Designing a nanobody against a Flavobacterium nucleotidyltransferase family protein

The target is a nucleotidyltransferase family protein from an unclassified Flavobacterium.

Target sequence, possibly a single domain: MSSFGLSSNYITKINSVFHQYFNIDEVIIFGSRAKGNYRDNSDIDLAIKGKLIDLSTLQQIENKLEELYIPNFIDLIIFDKIENPHLVNHINRVGKQFYKKGKSY

Starting nanobody, numbered sequentially rather than by an antibody scheme: QVQLVESGGGLVQPGGSLRLSCVASGFAVNSHTMNWFRQAPGKEREFVAGVIWRYGVFYYADSVKGRFTVSRDDAKNTVYLQMNSLKPEDTGVYYCKRRVSKSGFVLWGQGTQVTVSS

All structures and binding effects described here are computed, not measured.

1. What does N35H+G104I do to the starting nanobody, our first baseline? Asn35 in CDR1 grazes the target's Gln59 and Glu62, and Gly104 in CDR3 grazes its Glu66 and Tyr69. Predicted affinity is about the same, so the baseline stays. His35 only brushes Glu62 and Ile104 finds no lasting partner, which suggests that both sit at the margin. The binder's Ser101 loses a hydrogen bond to the target's Asn72 backbone at no evident net cost.

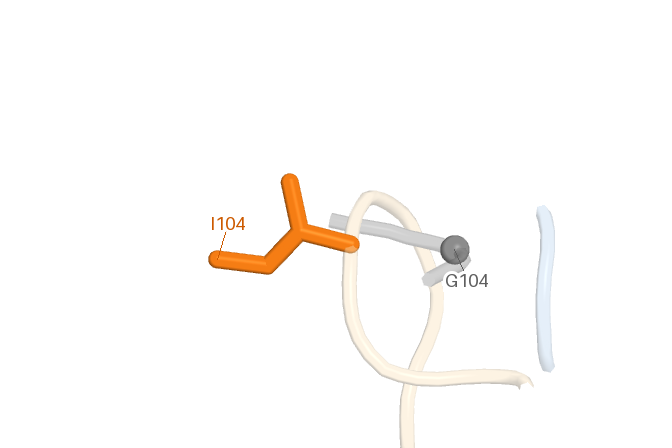
G104I, with the old binder laid onto the new pose, shows the old side chain in gray and the new in orange, with no target residue (blue in close-ups) near enough to draw. Here and below, any dashes link polar atoms that lie close in one sampled model; the text goes by what most predictions agree on, which may be fewer bonds.

2. How does I52F+Y55F+S101P fare? In CDR2, Ile52 rests on the target's Asp75 and Ile77, while Tyr55 lies against its Phe30, Asp45, Ile77 and Leu87 and hydrogen-bonds to Asp45. Ser101 in CDR3 touches target Phe73 and bonds to the backbone of Asn72 and Phe73. The mutant is predicted to bind worse. Neither new phenylalanine holds Ile77, and the hydrogen bonds from positions 55 and 101 vanish. These losses probably outweigh a new contact between binder Arg98 and Phe73.

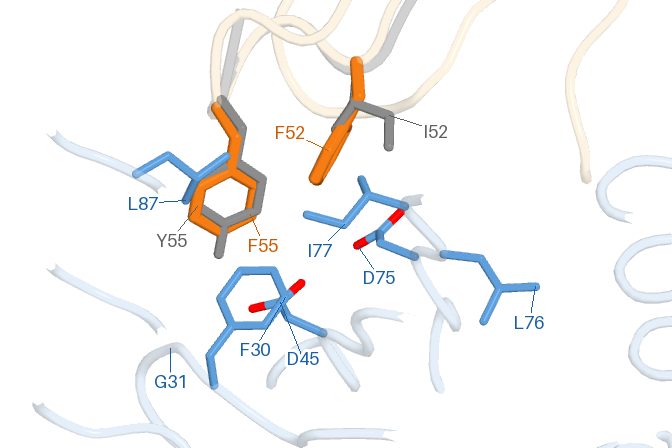
Y55F+I52F is shown with target Phe30, Asp45, Asp75, Ile77 and Leu87.

3. What happens with Y59V+R99K+S103V? Tyr59 in CDR2 contacts the target's Leu55, Leu58 and Lys81 and hydrogen-bonds to its Ile78 backbone. In CDR3, Arg99 skims the target around Glu62 and Glu66, and Ser103 skims Tyr69 and Ile70. Predicted affinity is far lower, and no reliable pose emerges. Valine lacks the reach and hydroxyl of Tyr59, a plausible cause, though the other changes may contribute.

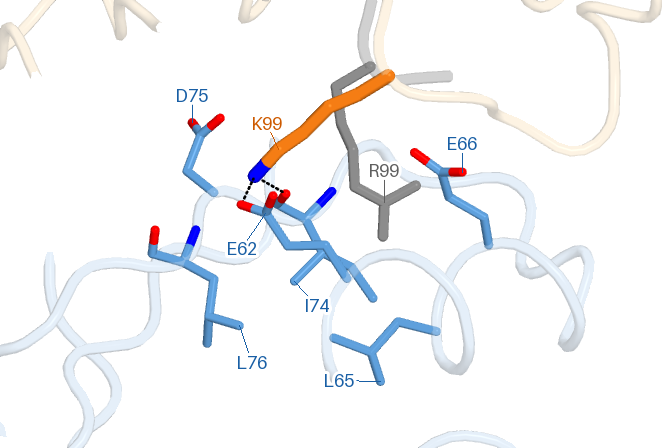
R99K is shown near target Glu62, Leu65, Glu66 and Ile74.

4. Where does I52W+K97L+S101L lead? Ile52 contacts the target's Asp75 and Ile77, Lys97 in CDR3 forms a salt bridge with its Glu66, and Ser101 bonds to its backbone at Asn72 and Phe73. This mutant is predicted to bind much worse and cannot be placed with confidence. Leucine cannot keep the salt bridge, and tryptophan may crowd position 52.

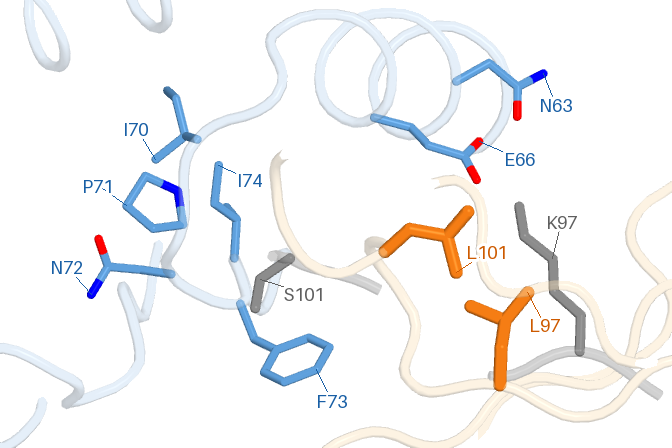
S101L+K97L appears with target Asn63, Glu66, Asn72 and Phe73.

5. What should we expect from R54K+Y55N+R99I? Arg54 in CDR2 forms salt bridges with the target's Asp43, Asp45 and Asp75, Tyr55 covers its Phe30 and Leu87, and Arg99 lies loosely by its Glu62. Predicted affinity falls sharply, leaving the pose uncertain. Lysine keeps the charge but may span the aspartates less well than arginine, and asparagine offers no ring for packing.

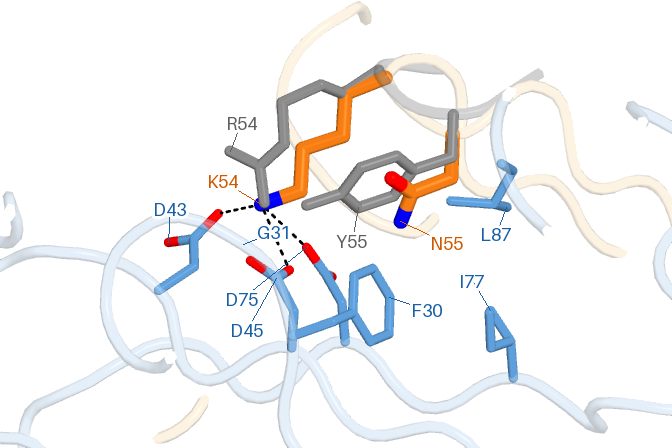
Y55N+R54K is drawn with target Phe30, Asp43, Asp45 and Asp75.

6. Does Y55D+R99H help or hurt? Again, Tyr55 lies against the target's Phe30, Ile77 and Leu87 and bonds to its Asp45, while Arg99 makes only glancing contacts. The mutant is predicted to bind far worse, with no dependable pose. Aspartate would put a negative charge beside Asp45 and uncover the hydrophobic patch, which likely explains much of the loss.

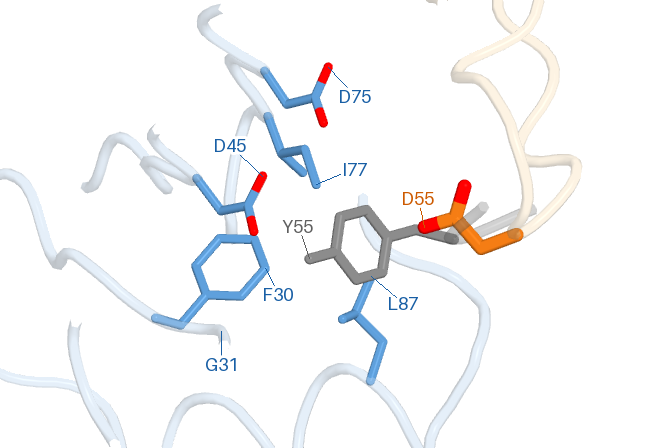
Y55D is laid onto the baseline pose beside target Phe30, Asp45, Ile77 and Leu87.

7. What about S101R+G104M? Ser101 bonds to the target's backbone at Asn72 and Phe73, and Gly104 just reaches its Glu66 and Tyr69. Predicted affinity is essentially unchanged, and the starting design remains the baseline. Arg101 touches Phe73 without the hydrogen bonds, and Met104 has no stable contact. The serine's bonds therefore seem dispensable.

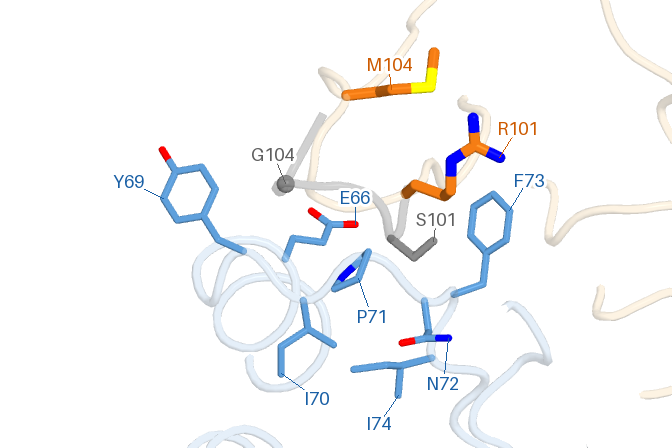
S101R+G104M is shown with target Glu66, Tyr69, Asn72 and Phe73.

8. How does S31D+R99T compare? Ser31 in CDR1 has no lasting contact, and Arg99 brushes the target's Glu62, Leu65, Glu66, Phe73 and Ile74. The mutant is predicted to bind better and becomes the baseline. Thr99 hydrogen-bonds to both glutamates, while Asp31 merely grazes target Asp43. Binder Arg98 now rests on Phe73, and binder Ser101 loses its bond to target Asn72. A short hydroxyl side chain may fit here better than a long cation, although neither change is tested alone.

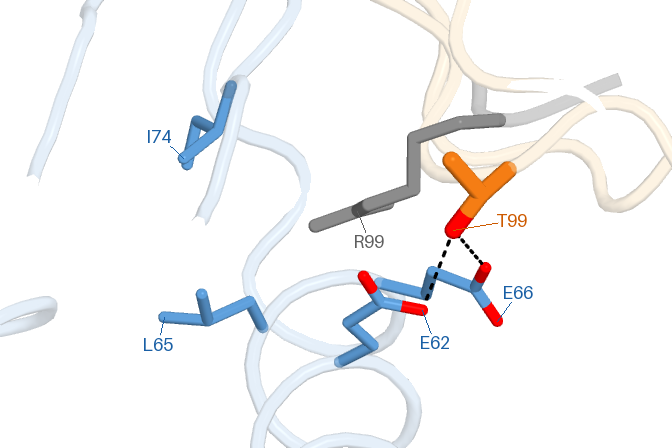
R99T appears beside target Glu62, Leu65, Glu66 and Ile74.

9. What follows from V57W+S101M? Val57 in CDR2 sits on the target's Ile77, and Ser101 now only skims its Ile70 and Phe73. Predicted affinity is much lower. Trp57 adds contact with target Ile78 and bonds to the Lys81 backbone, while Met101 stays loosely engaged. However, binder Tyr59 loses its hold on those same two target residues, and binder Thr99 loses its bond to target Glu66. The large ring seems to gain contacts at its neighbor's expense.

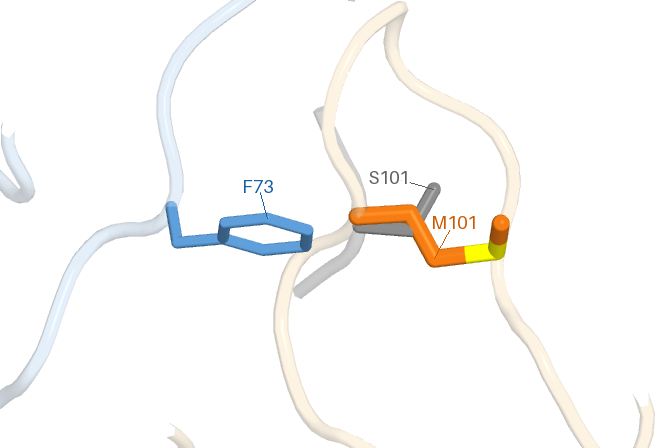
S101M is drawn with target Phe73.

10. What is the effect of Y55G+S101T? Tyr55 spans the target's Phe30, Asp45, Ile77 and Leu87, whereas Ser101 lightly touches its Ile70 and Phe73. The mutant is predicted to bind far worse, and its pose is unresolved. Since position 101 accepts arginine in mutant 7, removing the tyrosine side chain is the likelier cause.

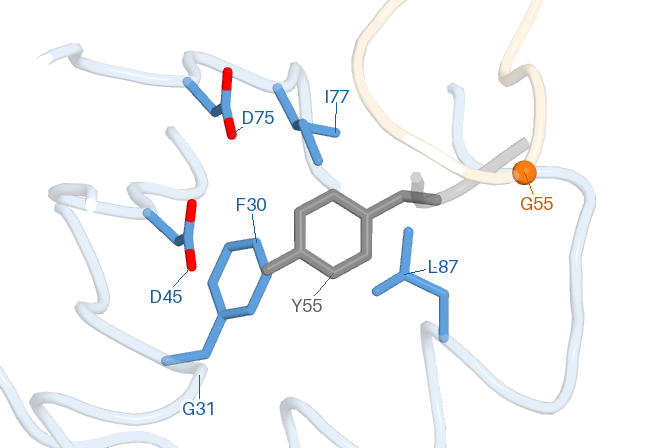
Y55G is laid onto the baseline pose near target Phe30, Asp45, Ile77 and Leu87.

11. How does N35T+V100S+S103I turn out? Val100 in CDR3 nestles against the target's Glu66 and Ile74 and bonds to Glu66 through its own backbone. Asn35 grazes target Gln59 and Glu62, and Ser103 grazes target Tyr69. Predicted affinity drops steeply. Ser100 shifts to target Phe73, Thr35 loses contact, and binder Thr99 gives up its Glu66 bond. Binder Ile103 settles on Tyr69, and Thr99 and Ser101 gain contacts too, but these apparently cannot replace the valine's hydrophobic anchoring.

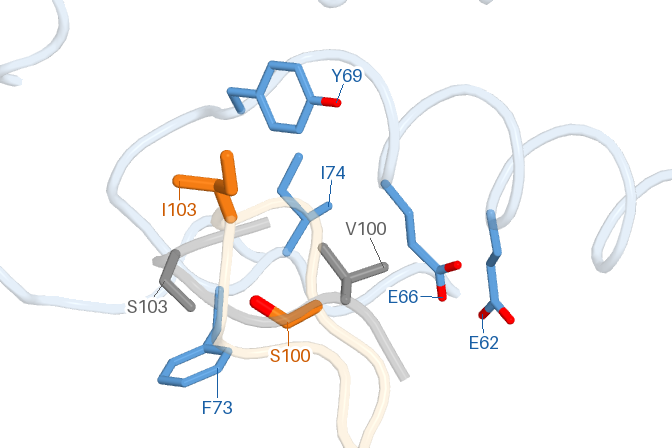
V100S+S103I is shown with target Glu66, Tyr69, Phe73 and Ile74.

12. What does Y59F do alone? Tyr59 lies against the target's Leu55, Leu58 and Lys81 and bonds to its Ile78 backbone. The mutant is predicted to bind much worse. Phe59 keeps both leucines but loses Lys81 and the hydrogen bond. Because only a hydroxyl is removed, this is good evidence that the bond secures this part of the interface.

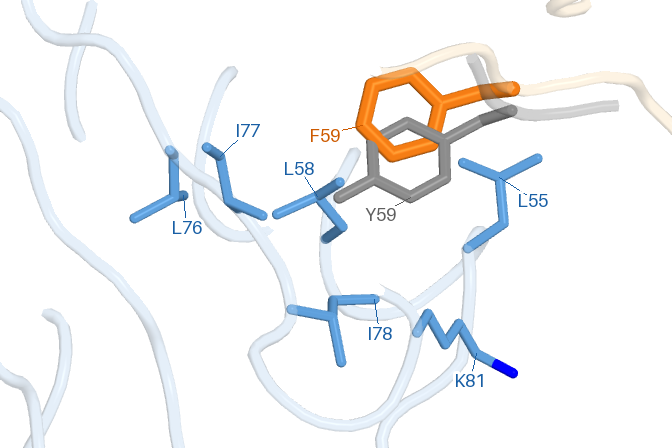
Y59F appears among target Leu55, Leu58, Ile78 and Lys81.

13. And N35F+Y55K+Y59H? Asn35 brushes the target's Gln59 and Glu62, Tyr55 covers the patch by its Phe30 and Asp45, and Tyr59 bonds to its Ile78 backbone. Predicted affinity is far lower, with no trustworthy pose. Lysine might complement Asp45 but has no ring, and histidine probably cannot reach as far as the Tyr59 hydroxyl.

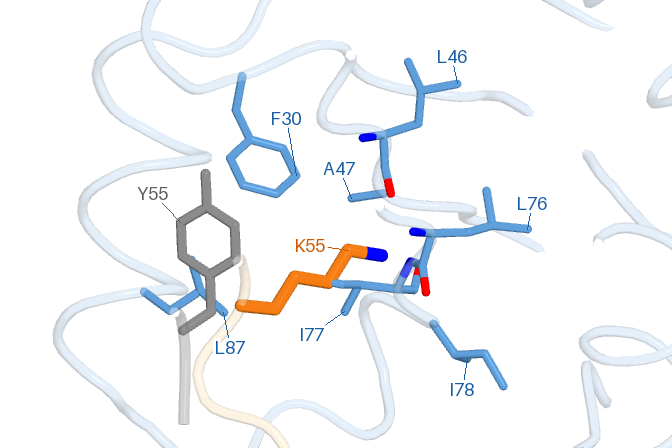
Y55K is laid onto the baseline pose with target Phe30, Ile77, Ile78 and Leu87.

14. Which way does K97S+S103I go? In this baseline, Lys97 pairs with the target's Glu66 and hydrogen-bonds to its Asn63, while Ser103 skims its Tyr69. The mutant is predicted to bind far worse and has no well-defined pose. As in mutant 4, the lost salt bridge is a natural suspect, but S103I also appears in mutant 11 and may share the blame.

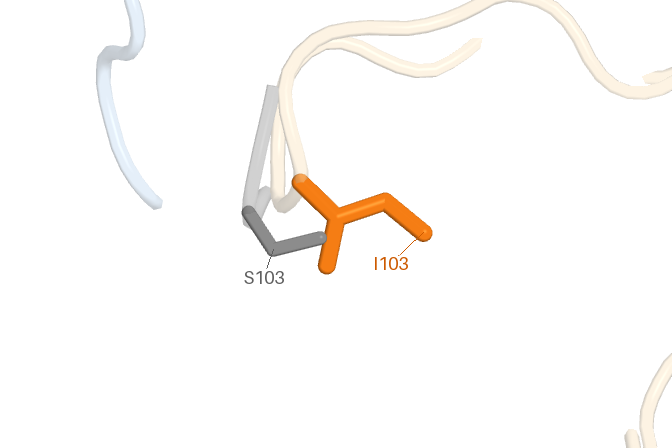
S103I is shown with no target residue close enough to draw.

15. What comes of Y55H+V106T? Tyr55 contacts the target's Phe30, Ile77 and Leu87 and bonds to its Asp45, and Val106 in CDR3 leans on its Glu66. Predicted affinity is lower. His55 keeps the hydrophobic partners and the hydrogen bond but no longer packs against Asp45, and Thr106 trades packing for a bond to Glu66. With so much retained, the contacts do not clearly explain the decline.

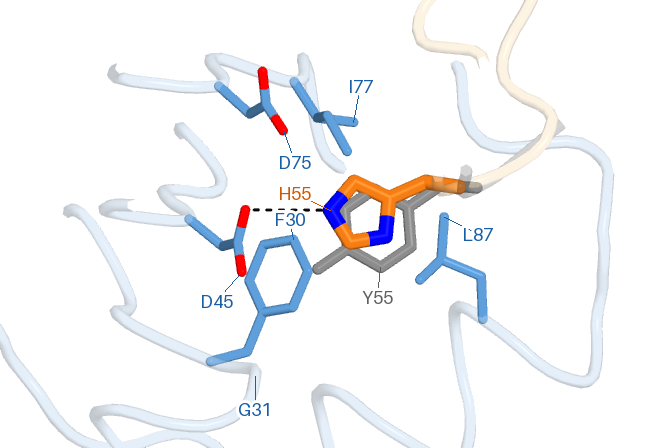
Y55H is drawn with target Phe30, Asp45, Ile77 and Leu87.

16. How does V57G perform? Val57 rests on the target's Ile77. This mutant is predicted to bind much worse, and no convincing pose is found. Glycine removes the hydrophobic contact and may also loosen CDR2. Together with mutant 9, this suggests that the position needs a side chain of modest size.

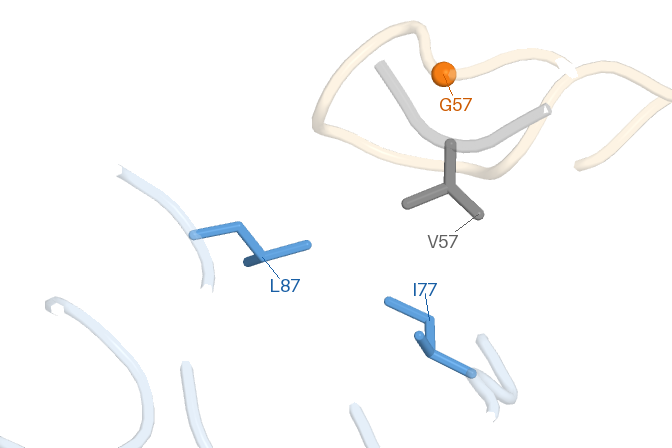
V57G is laid onto the baseline pose beside target Ile77 and Leu87.

17. What does T33I+Y59D bring? Thr33 in CDR1 hydrogen-bonds to the target's Asp75, and Tyr59 engages its Leu55, Leu58, Ile78 and Lys81. Predicted affinity is far lower, and the binder's placement is uncertain. Isoleucine has no hydroxyl for Asp75, and aspartate is a poor match for leucines. Altering Tyr59 could suffice, so the importance of Thr33 stays unclear.

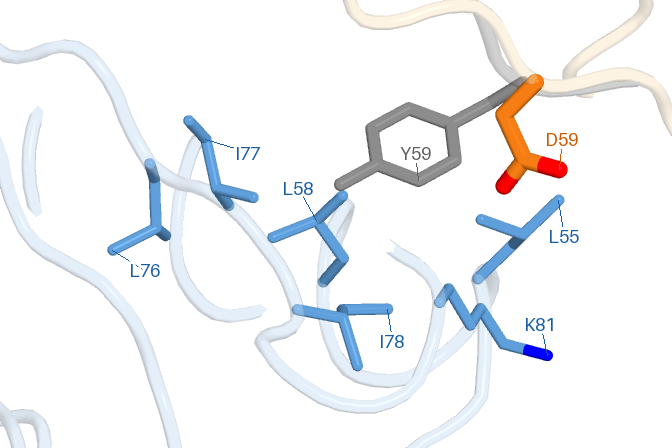
Y59D is laid onto the baseline pose among target Leu55, Leu58, Ile78 and Lys81.

18. What happens with S103N alone? Ser103 only brushes the target's Tyr69. Predicted affinity is higher, and this mutant becomes the baseline. Asn103 rests on target Pro71 and forms a backbone-to-backbone hydrogen bond with target Ile70. Binder Val100 gains a similar bond with target Ile74, and the backbone of binder Ser101 bonds to target Glu66. Since these bonds use the binder's main chain, asparagine probably helps by settling the loop's shape.

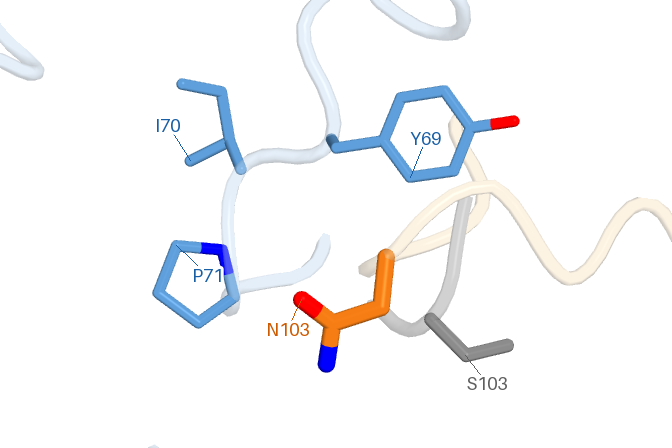
S103N appears with target Tyr69, Ile70 and Pro71.

19. How does N30G+I52V+K102P fare? Asn30 in CDR1 has no lasting contact, Ile52 touches the target's Asp75 and Ile77, and Lys102 in CDR3 lies along its Pro71, Asn72 and Phe73. The mutant is predicted to bind better and becomes the baseline. The contacts are unchanged, so they do not explain the gain. Proline may stiffen CDR3 in its bound shape, but no single change can be credited.

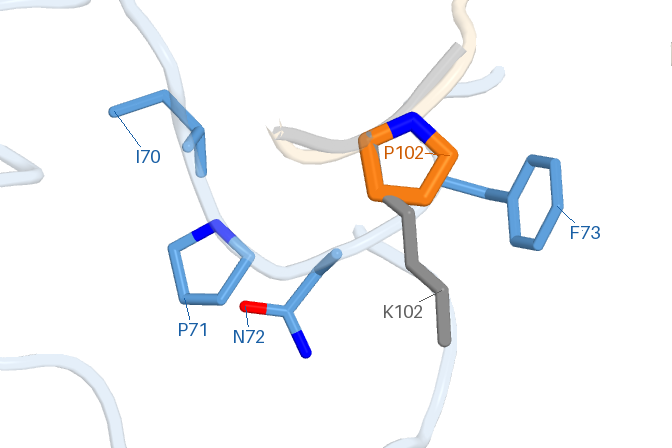
K102P is shown with target Ile70, Pro71, Asn72 and Phe73.

The best design overall carries N30G+S31D+I52V+R99T+K102P+S103N. It is predicted to bind far better than the start, with a confidently modelled interface.

Final sequence: QVQLVESGGGLVQPGGSLRLSCVASGFAVGDHTMNWFRQAPGKEREFVAGVVWRYGVFYYADSVKGRFTVSRDDAKNTVYLQMNSLKPEDTGVYYCKRTVSPNGFVLWGQGTQVTVSS

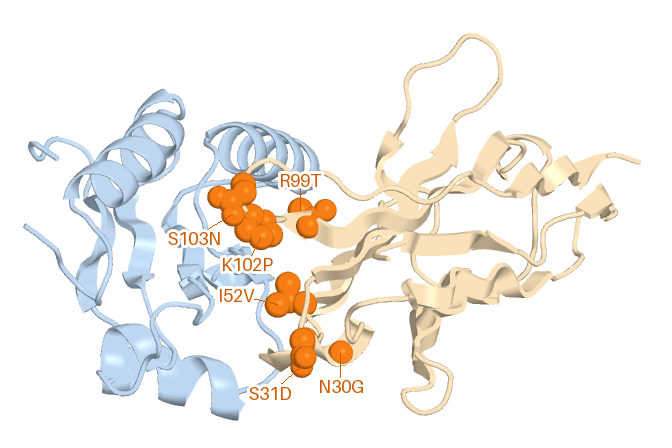
The whole final complex shows the target in pale blue and the binder in pale orange, with side chains that differ from the start as orange spheres.

What does this target want from a binder? In CDR2, the predictions favor tyrosine at both 55 and 59, each combining a ring for a hydrophobic patch with a hydroxyl for a polar partner, respectively the target's Asp45 and its Ile78 backbone. They also favor compact hydrophobic residues at binder positions 52 and 57, over target Ile77. The acidic surface is met by binder Arg54 at target Asp43 and Asp75, Thr33 at Asp75, and Lys97 at target Glu66, though none of these is tested alone.

In CDR3, the predictions favor a loop that follows the target's backbone from Ile70 to Ile74, with a small Thr99, a hydrophobic Val100, Pro102 and Asn103, of which only Asn103 is shown to help by itself. Binder positions 101 and 104 seem more permissive. The predictions argue against replacing either tyrosine, even conservatively, against bulky rings at 52 or 57 or glycine at 57, and against giving up the charge at 97 or the hydrophobic side chain at 100.